# Mutating a nanobody against a ribonuclease P protein

The target is the ribonuclease P protein component from Candidatus Saccharibacteria.

Target sequence: MLASKYRFHSRGGVKYTYQKGKTIRTPKFSLVFAPNQRGKQRFAVVISKKVIKSAVGRNRVRRRIYEAIRLNLTEIPESNDYIFIVFSKDLKTMDFTEIEKLVLKLAEQAKIAKK

Starting nanobody, numbered sequentially along the chain: EVQLVESGGGVVQPGGSLRLSCAASGFTLGLSFLYWYRQAAGIERELIASILFDIFIRYVDSVKGRFTISRDNSENTMYLQMNSLRAEDTGLYYCAKERVSGDGIYVTNHRGNLVWGQGTLVTVSS

In silico complex, binder last:
Amino acid sequence: MLASKYRFHSRGGVKYTYQKGKTIRTPKFSLVFAPNQRGKQRFAVVISKKVIKSAVGRNRVRRRIYEAIRLNLTEIPESNDYIFIVFSKDLKTMDFTEIEKLVLKLAEQAKIAKK
Amino acid sequence: EVQLVESGGGVVQPGGSLRLSCAASGFTLGLSFLYWYRQAAGIERELIASILFDIFIRYVDSVKGRFTISRDNSENTMYLQMNSLRAEDTGLYYCAKERVSGDGIYVTNHRGNLVWGQGTLVTVSS
Repeated sequence: MLASKYRFHSRGGVKYTYQKGKTIRTPKFSLVFAPNQRGKQRFAVVISKKVIKSAVGRNRVRRRIYEAIRLNLTEIPESNDYIFIVFSKDLKTMDFTEIEKLVLKLAEQAKIAKK
Repeated sequence: EVQLVESGGGVVQPGGSLRLSCAASGFTLGLSFLYWYRQAAGIERELIASILFDIFIRYVDSVKGRFTISRDNSENTMYLQMNSLRAEDTGLYYCAKERVSGDGIYVTNHRGNLVWGQGTLVTVSS
């Protein structure tokens, strides 16, 4: 499980990162990223009830995304806040290695879009 | 089959208010980034507001504090409440939806990646 020091949850914190950040989209989820002055990454996962209505299902997807982040943390640029916005219930059941690939693909595109 | 139809434009005095509607069909409104753009004569379309999930909301500085973007998922309709209108707010107002391709990665709200409505005219004049 991704350690709590790498996570942020508050509506205000998520809203702030979104306001400051750039957004990259795929069909299954989107990445918002913004620089921070912390020297390390922070992550939030946002899942609407319109995408996954059950709390158990949303918590499952959240845990899977955090685990993908944890296993690949050294590959994700430091000194950014990240929001993963979920658009697909497929993330509940799809192969975990595909979730990892999507997370890393979005993180790589964040490096390119950052300059 | 994706359609966006704007309404609610009209003529209003400076300082007045209008509420624009964007009725959506062919997709679930709350599952996409949605946008309001405006276009004054002789100028390219300008992004003025965006919304996703009622929590991811942005405004351009010139409308911040005066305009409010919102949506009603039960009516599959997005709104733009425009208060304290100024002559500079005159123009065609468009709603737009992100176009999601099956295997692409793209920066959201890029104009080439949007599905557009037909526009509704707002005129602010005395």

Every structure and outcome here reflects a computed prediction of the interface, not a laboratory measurement.

## Trial 1: S50T

Ser50, in the binder's CDR2, grazes target Tyr18. Does S50T compromise recognition of the target?

Yes, predicted recognition is severely compromised, and the mutation is dropped. The variant cannot be placed reliably on the target, so its contacts are unknown. There may be no room for threonine's extra methyl group.

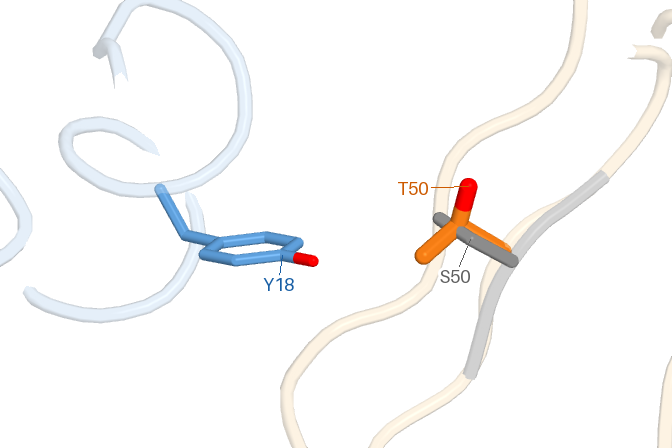
S50T is overlaid on the parent's pose near target Tyr18, with the old side chain gray, the new one orange and the target blue. These views use one predicted model apiece and draw its polar contacts as dashes; only those that persist from model to model count as bonds in the text.

## Trial 2: R58K+V107L+T108E

Binder Arg58 lies against target Tyr18 and hydrogen-bonds to the backbone of Tyr18 and Gly21. In CDR3, Val107 brushes target Thr23, while Thr108 rests on target Thr23 and Arg25. What is the net effect of R58K+V107L+T108E?

Predicted binding improves, and this variant becomes the parent sequence. Lys58 keeps the bond to Tyr18 and contacts target Gln19, while Leu107 skims target Thr23 and Ile24. Glu108 hydrogen-bonds to target Tyr18 and Thr23 and pairs its backbone with that of Thr23. These bonds may secure CDR3 along the target strand, but no single mutation can take the credit.

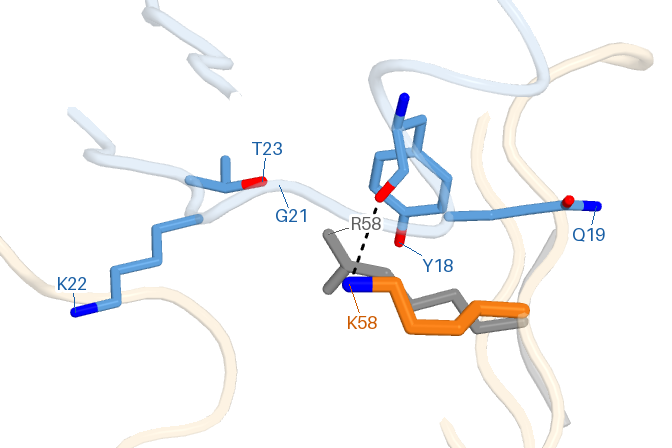
R58K is shown with target Tyr18, Gln19, Gly21, Lys22 and Thr23.

## Trial 3: E98D

Glu98 in CDR3 lies against target Arg25 and forms a salt bridge with it. Is it true that the E98D variant binds more poorly than the parent sequence?

No, predicted binding is comparable, and Glu98 stays. The shorter aspartate loses the packing but retains the salt bridge, suggesting that charge matters more here than length.

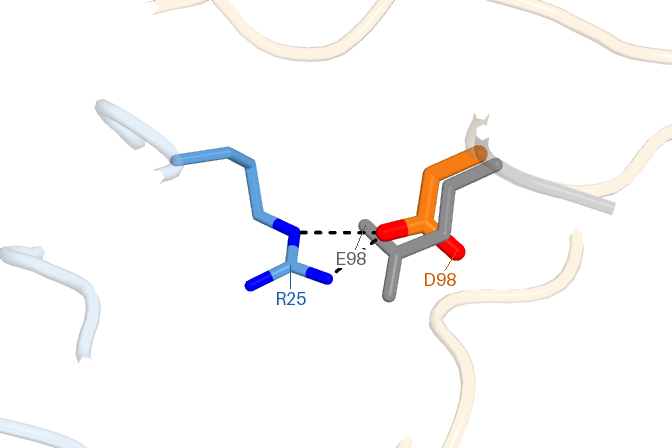
E98D is shown with target Arg25.

## Trial 4: L31I

Leu31 in CDR1 rests against Lys50 in a target loop. What is the binding verdict on L31I?

No real change is predicted, so Leu31 remains. Isoleucine meets the same lysine, which seems to accept either hydrophobic shape.

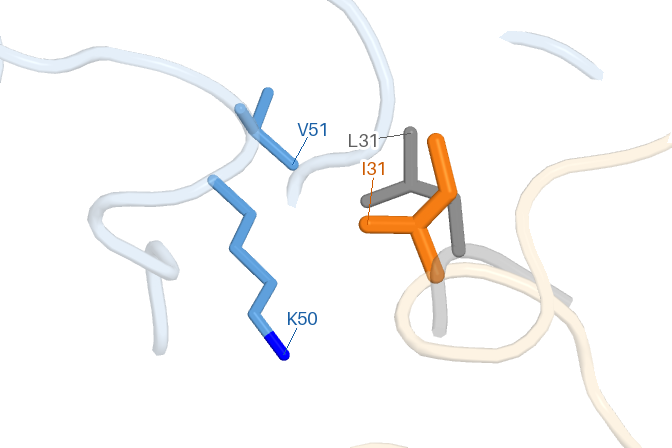
L31I is shown with target Lys50 and Val51.

## Trial 5: G102I

Gly102 in CDR3 only just reaches target Pro27. Is G102I a gain-of-affinity mutation?

No, it reduces predicted affinity and is discarded. Ile102 finds no consistent partner on the target. A branched side chain may restrict a loop that relies on glycine's flexibility.

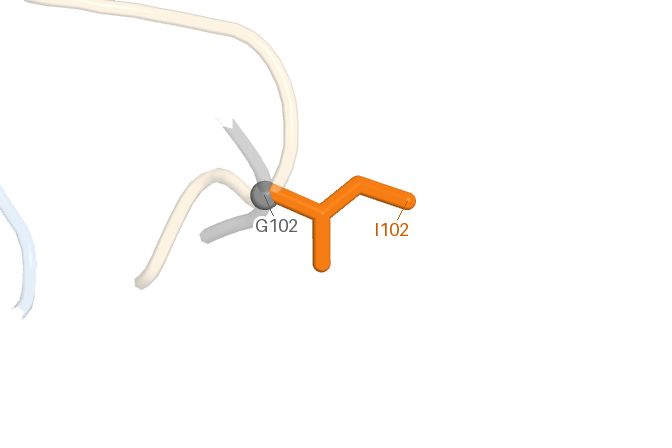
G102I is shown, with no target residue near enough to draw.

## Trial 6: F56W

Phe56 in CDR2 nestles among target Val14, Tyr18, Val46, Ile83 and Ile85. Does the F56W variant bind more tightly or more loosely than the parent sequence?

It is predicted to bind far more loosely, so Phe56 is kept. No dependable pose emerges. This hydrophobic pocket between helix and strands probably fits a phenyl ring but not the larger indole.

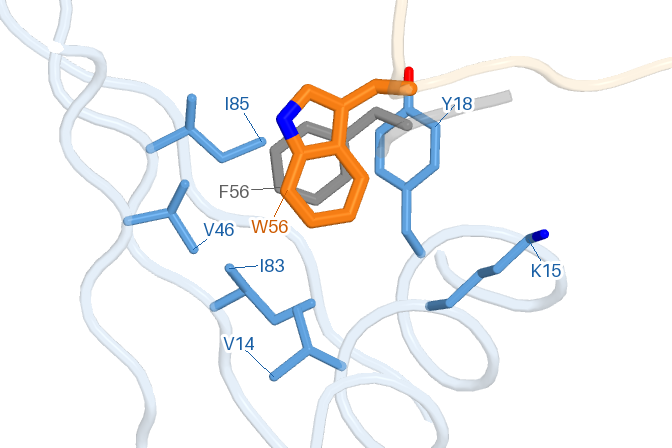
F56W is shown with target Val14, Lys15, Tyr18, Val46, Ile83 and Ile85.

## Trial 7: D54Q

Asp54 in CDR2 makes glancing contact with target Arg11. Does D54Q compromise recognition?

Yes, modelled recognition suffers, and the parent sequence stands. Gln54 has no stable target contact, and packing is lost elsewhere, including between binder Phe56 and target Ile83. Aspartate may help shape the loop, or its charge may complement the arginine.

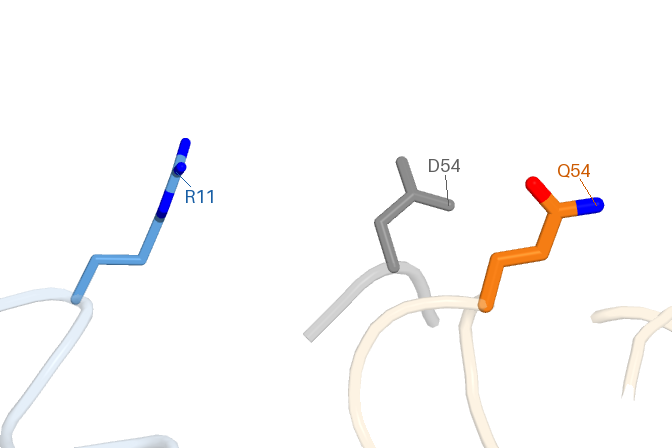
D54Q is shown with target Arg11.

## Trial 8: L107H

Leu107 in CDR3 lightly touches target Thr23 and Ile24. What is the net effect of L107H on binding?

A net gain is predicted, and His107 joins the parent sequence. It settles against target Ile24, and binder Ile55 now reaches target Val14, although binder Glu108 loses its hold on target Tyr18. The flat, polar ring probably suits this part of the strand better than leucine does.

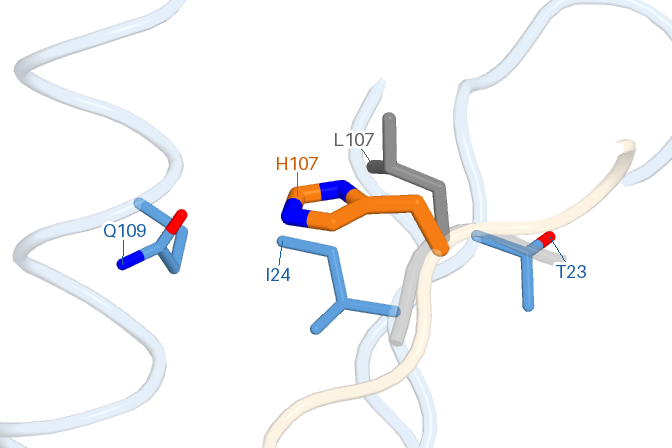
L107H is shown with target Thr23, Ile24 and Gln109.

## Trial 9: Y106V

Tyr106 in CDR3 leans on target Arg25, and their backbones share a hydrogen bond. A colleague suspects that Y106V weakens binding; does the prediction agree?

Yes, computed binding is much weaker, and Tyr106 stays. Valine keeps both interactions, so the direct contacts do not explain the loss. Binder Val100 does lose contact with Arg25, hinting that the aromatic ring helps organize CDR3.

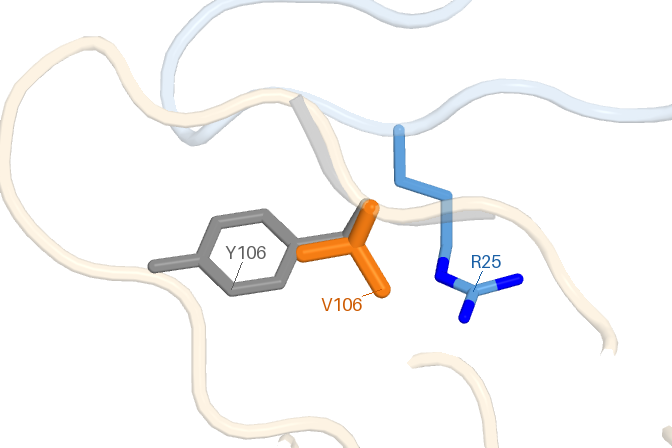
Y106V is shown with target Arg25.

## Trial 10: L52W+I57Y+K58N

In CDR2, Leu52 sits on target Ile85 and Phe87, and the Ile57 backbone hydrogen-bonds to target Gln19. Binder Lys58 lies along target Tyr18 and Gln19 and bonds to the backbone of Tyr18 and Gly21. What is the verdict on L52W+I57Y+K58N?

It is unfavorable: predicted binding is far weaker, and none of the mutations is kept. Without a trustworthy pose, the cause is uncertain. Tryptophan may crowd the hydrophobic patch and asparagine may fall short of the target backbone, but the effects cannot be separated.

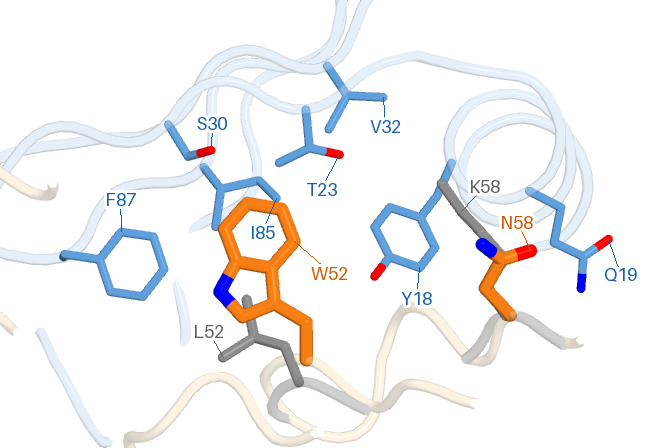
K58N and L52W are overlaid on the parent's pose, near target residues including Tyr18, Gln19, Ile85 and Phe87.

## Trial 11: V100L

Val100 in CDR3 contacts target Arg25, Thr26 and Pro27. Does V100L bring a gain in affinity?

No, predicted affinity is essentially unchanged, and valine remains. Leucine covers the same residues, so its extra carbon apparently adds little.

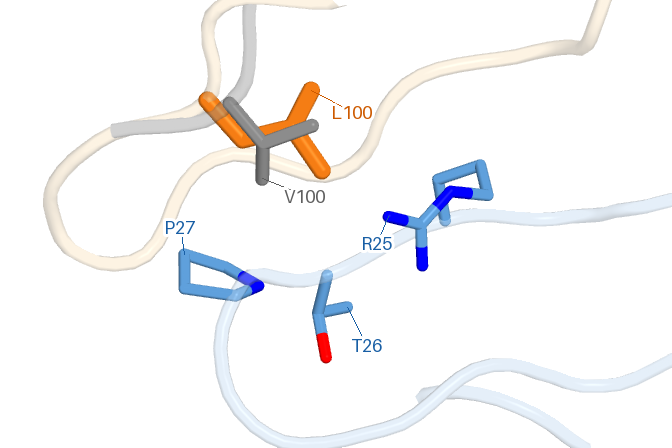
V100L is shown with target Arg25, Thr26 and Pro27.

## Trial 12: L31I+I55E+H107L

Binder Leu31 now only skims target Arg25, Lys50 and Phe87. Binder Ile55 lies against target Arg11, Val14 and Lys15, and binder His107 against target Ile24. Does L31I+I55E+H107L tighten or loosen binding?

It loosens predicted binding, and the parent sequence is retained. Ile31 contacts target Lys50, Glu55 trades its packing for a salt bridge with target Arg11, and Leu107 merely brushes the strand. Undoing L107H plausibly contributes, as may the lost packing at position 55, but this trial isolates neither.

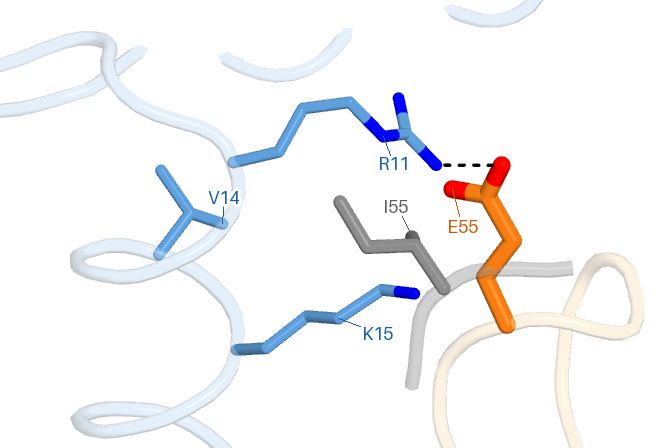
I55E, from the combined variant, is shown with target Arg11, Val14 and Lys15.

## Trial 13: I55E

Ile55 in CDR2 spans target Arg11, Val14 and Lys15. Does I55E alone compromise recognition?

Yes, predicted recognition is poorer, so Ile55 stays. Here glutamate makes no lasting target contact, and binder Phe56 loses its packing with target Ile83 and Ile85. Both Glu55 variants fare worse, with or without a salt bridge, suggesting that hydrophobic bulk serves better here than a complementary charge.

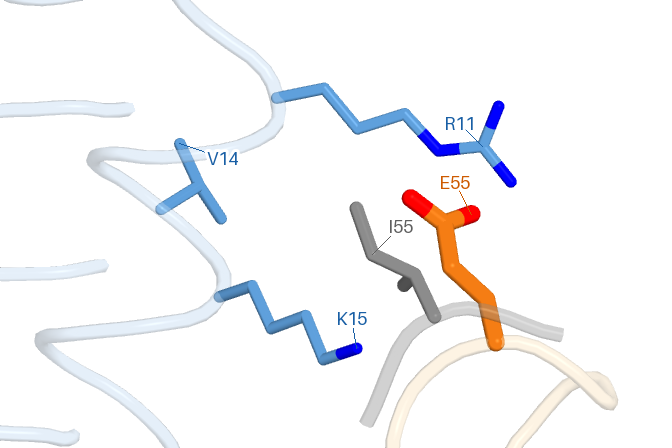
I55E alone is shown with target Arg11, Val14 and Lys15.

## Trial 14: E108L

Glu108 in CDR3 rests on target Thr23 and hydrogen-bonds to it through both side chain and backbone. What is the net effect of E108L?

A large gain in binding is predicted, and Leu108 enters the parent sequence. It preserves the backbone bond and lies across target Thr23 and Arg25. Binder Asn109 now contacts target Lys22 and bonds to the Thr23 backbone, while the backbone of binder Tyr59 bonds to target Gln19. A nonpolar side chain may seat CDR3 more snugly without the cost of burying a charge.

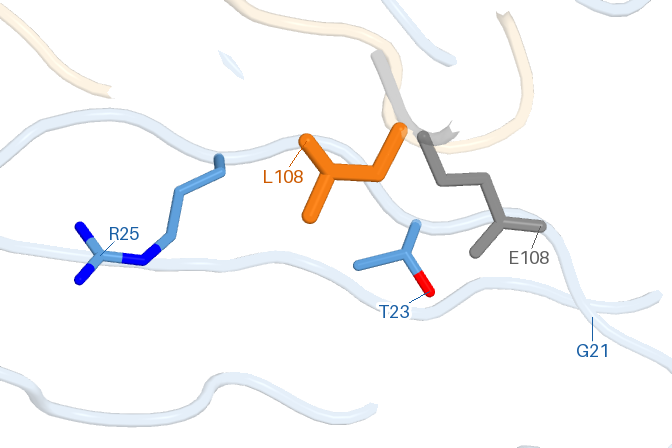
E108L is shown with target Gly21, Thr23 and Arg25.

## Trial 15: H107T

Binder His107 lies against target Ile24 and now also hydrogen-bonds to target Gln109. Is it true that the H107T variant binds more poorly than the parent sequence?

Yes, predicted binding falls sharply, and histidine is kept. Threonine loses both interactions and only grazes target Thr23, while binder Phe33 and Glu98 stop packing against target Arg25. It is probably too short to bridge the target's strand and helix.

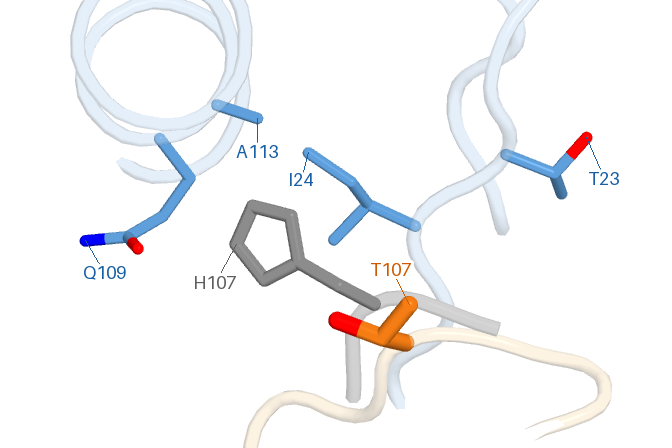
H107T is shown with target Thr23, Ile24, Gln109 and Ala113.

## R58K+V107H+T108L and what the target wants

The best design overall carries R58K+V107H+T108L and is predicted to bind far better than the starting nanobody, with a confidently modelled interface.

Final sequence: EVQLVESGGGVVQPGGSLRLSCAASGFTLGLSFLYWYRQAAGIERELIASILFDIFIKYVDSVKGRFTISRDNSENTMYLQMNSLRAEDTGLYYCAKERVSGDGIYHLNHRGNLVWGQGTLVTVSS

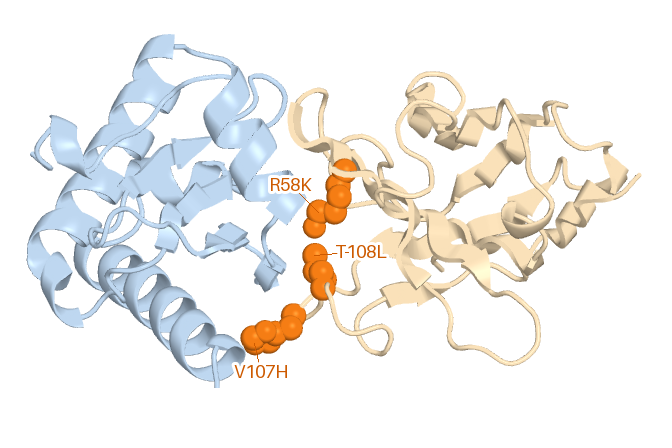
The final complex has the target in pale blue, the binder in pale orange and the side chains that differ from the start as orange spheres.

The predictions favor a binder that covers the target's hydrophobic face, around Tyr18, Ile85 and Phe87, with its own Phe33, Leu52, Phe53 and Phe56. Nearby, they favor a small serine at binder position 50, aspartate at 54 and hydrophobic isoleucine at 55, with a long basic side chain at 58 reaching the target backbone.

They also favor a CDR3 that pairs its backbone with target Thr23 and Arg25. This loop does best with aromatic Tyr106, His107 reaching target Ile24 and Gln109, and nonpolar Leu108. Either acidic residue at binder position 98 supplies the salt bridge, and conservative hydrophobic swaps at 31 and 100 make little difference.

The predictions argue against extra bulk at binder positions 50, 56 and 102, glutamine at 54, glutamate at 55, small branched residues at 106 and 107, and the combination L52W+I57Y+K58N.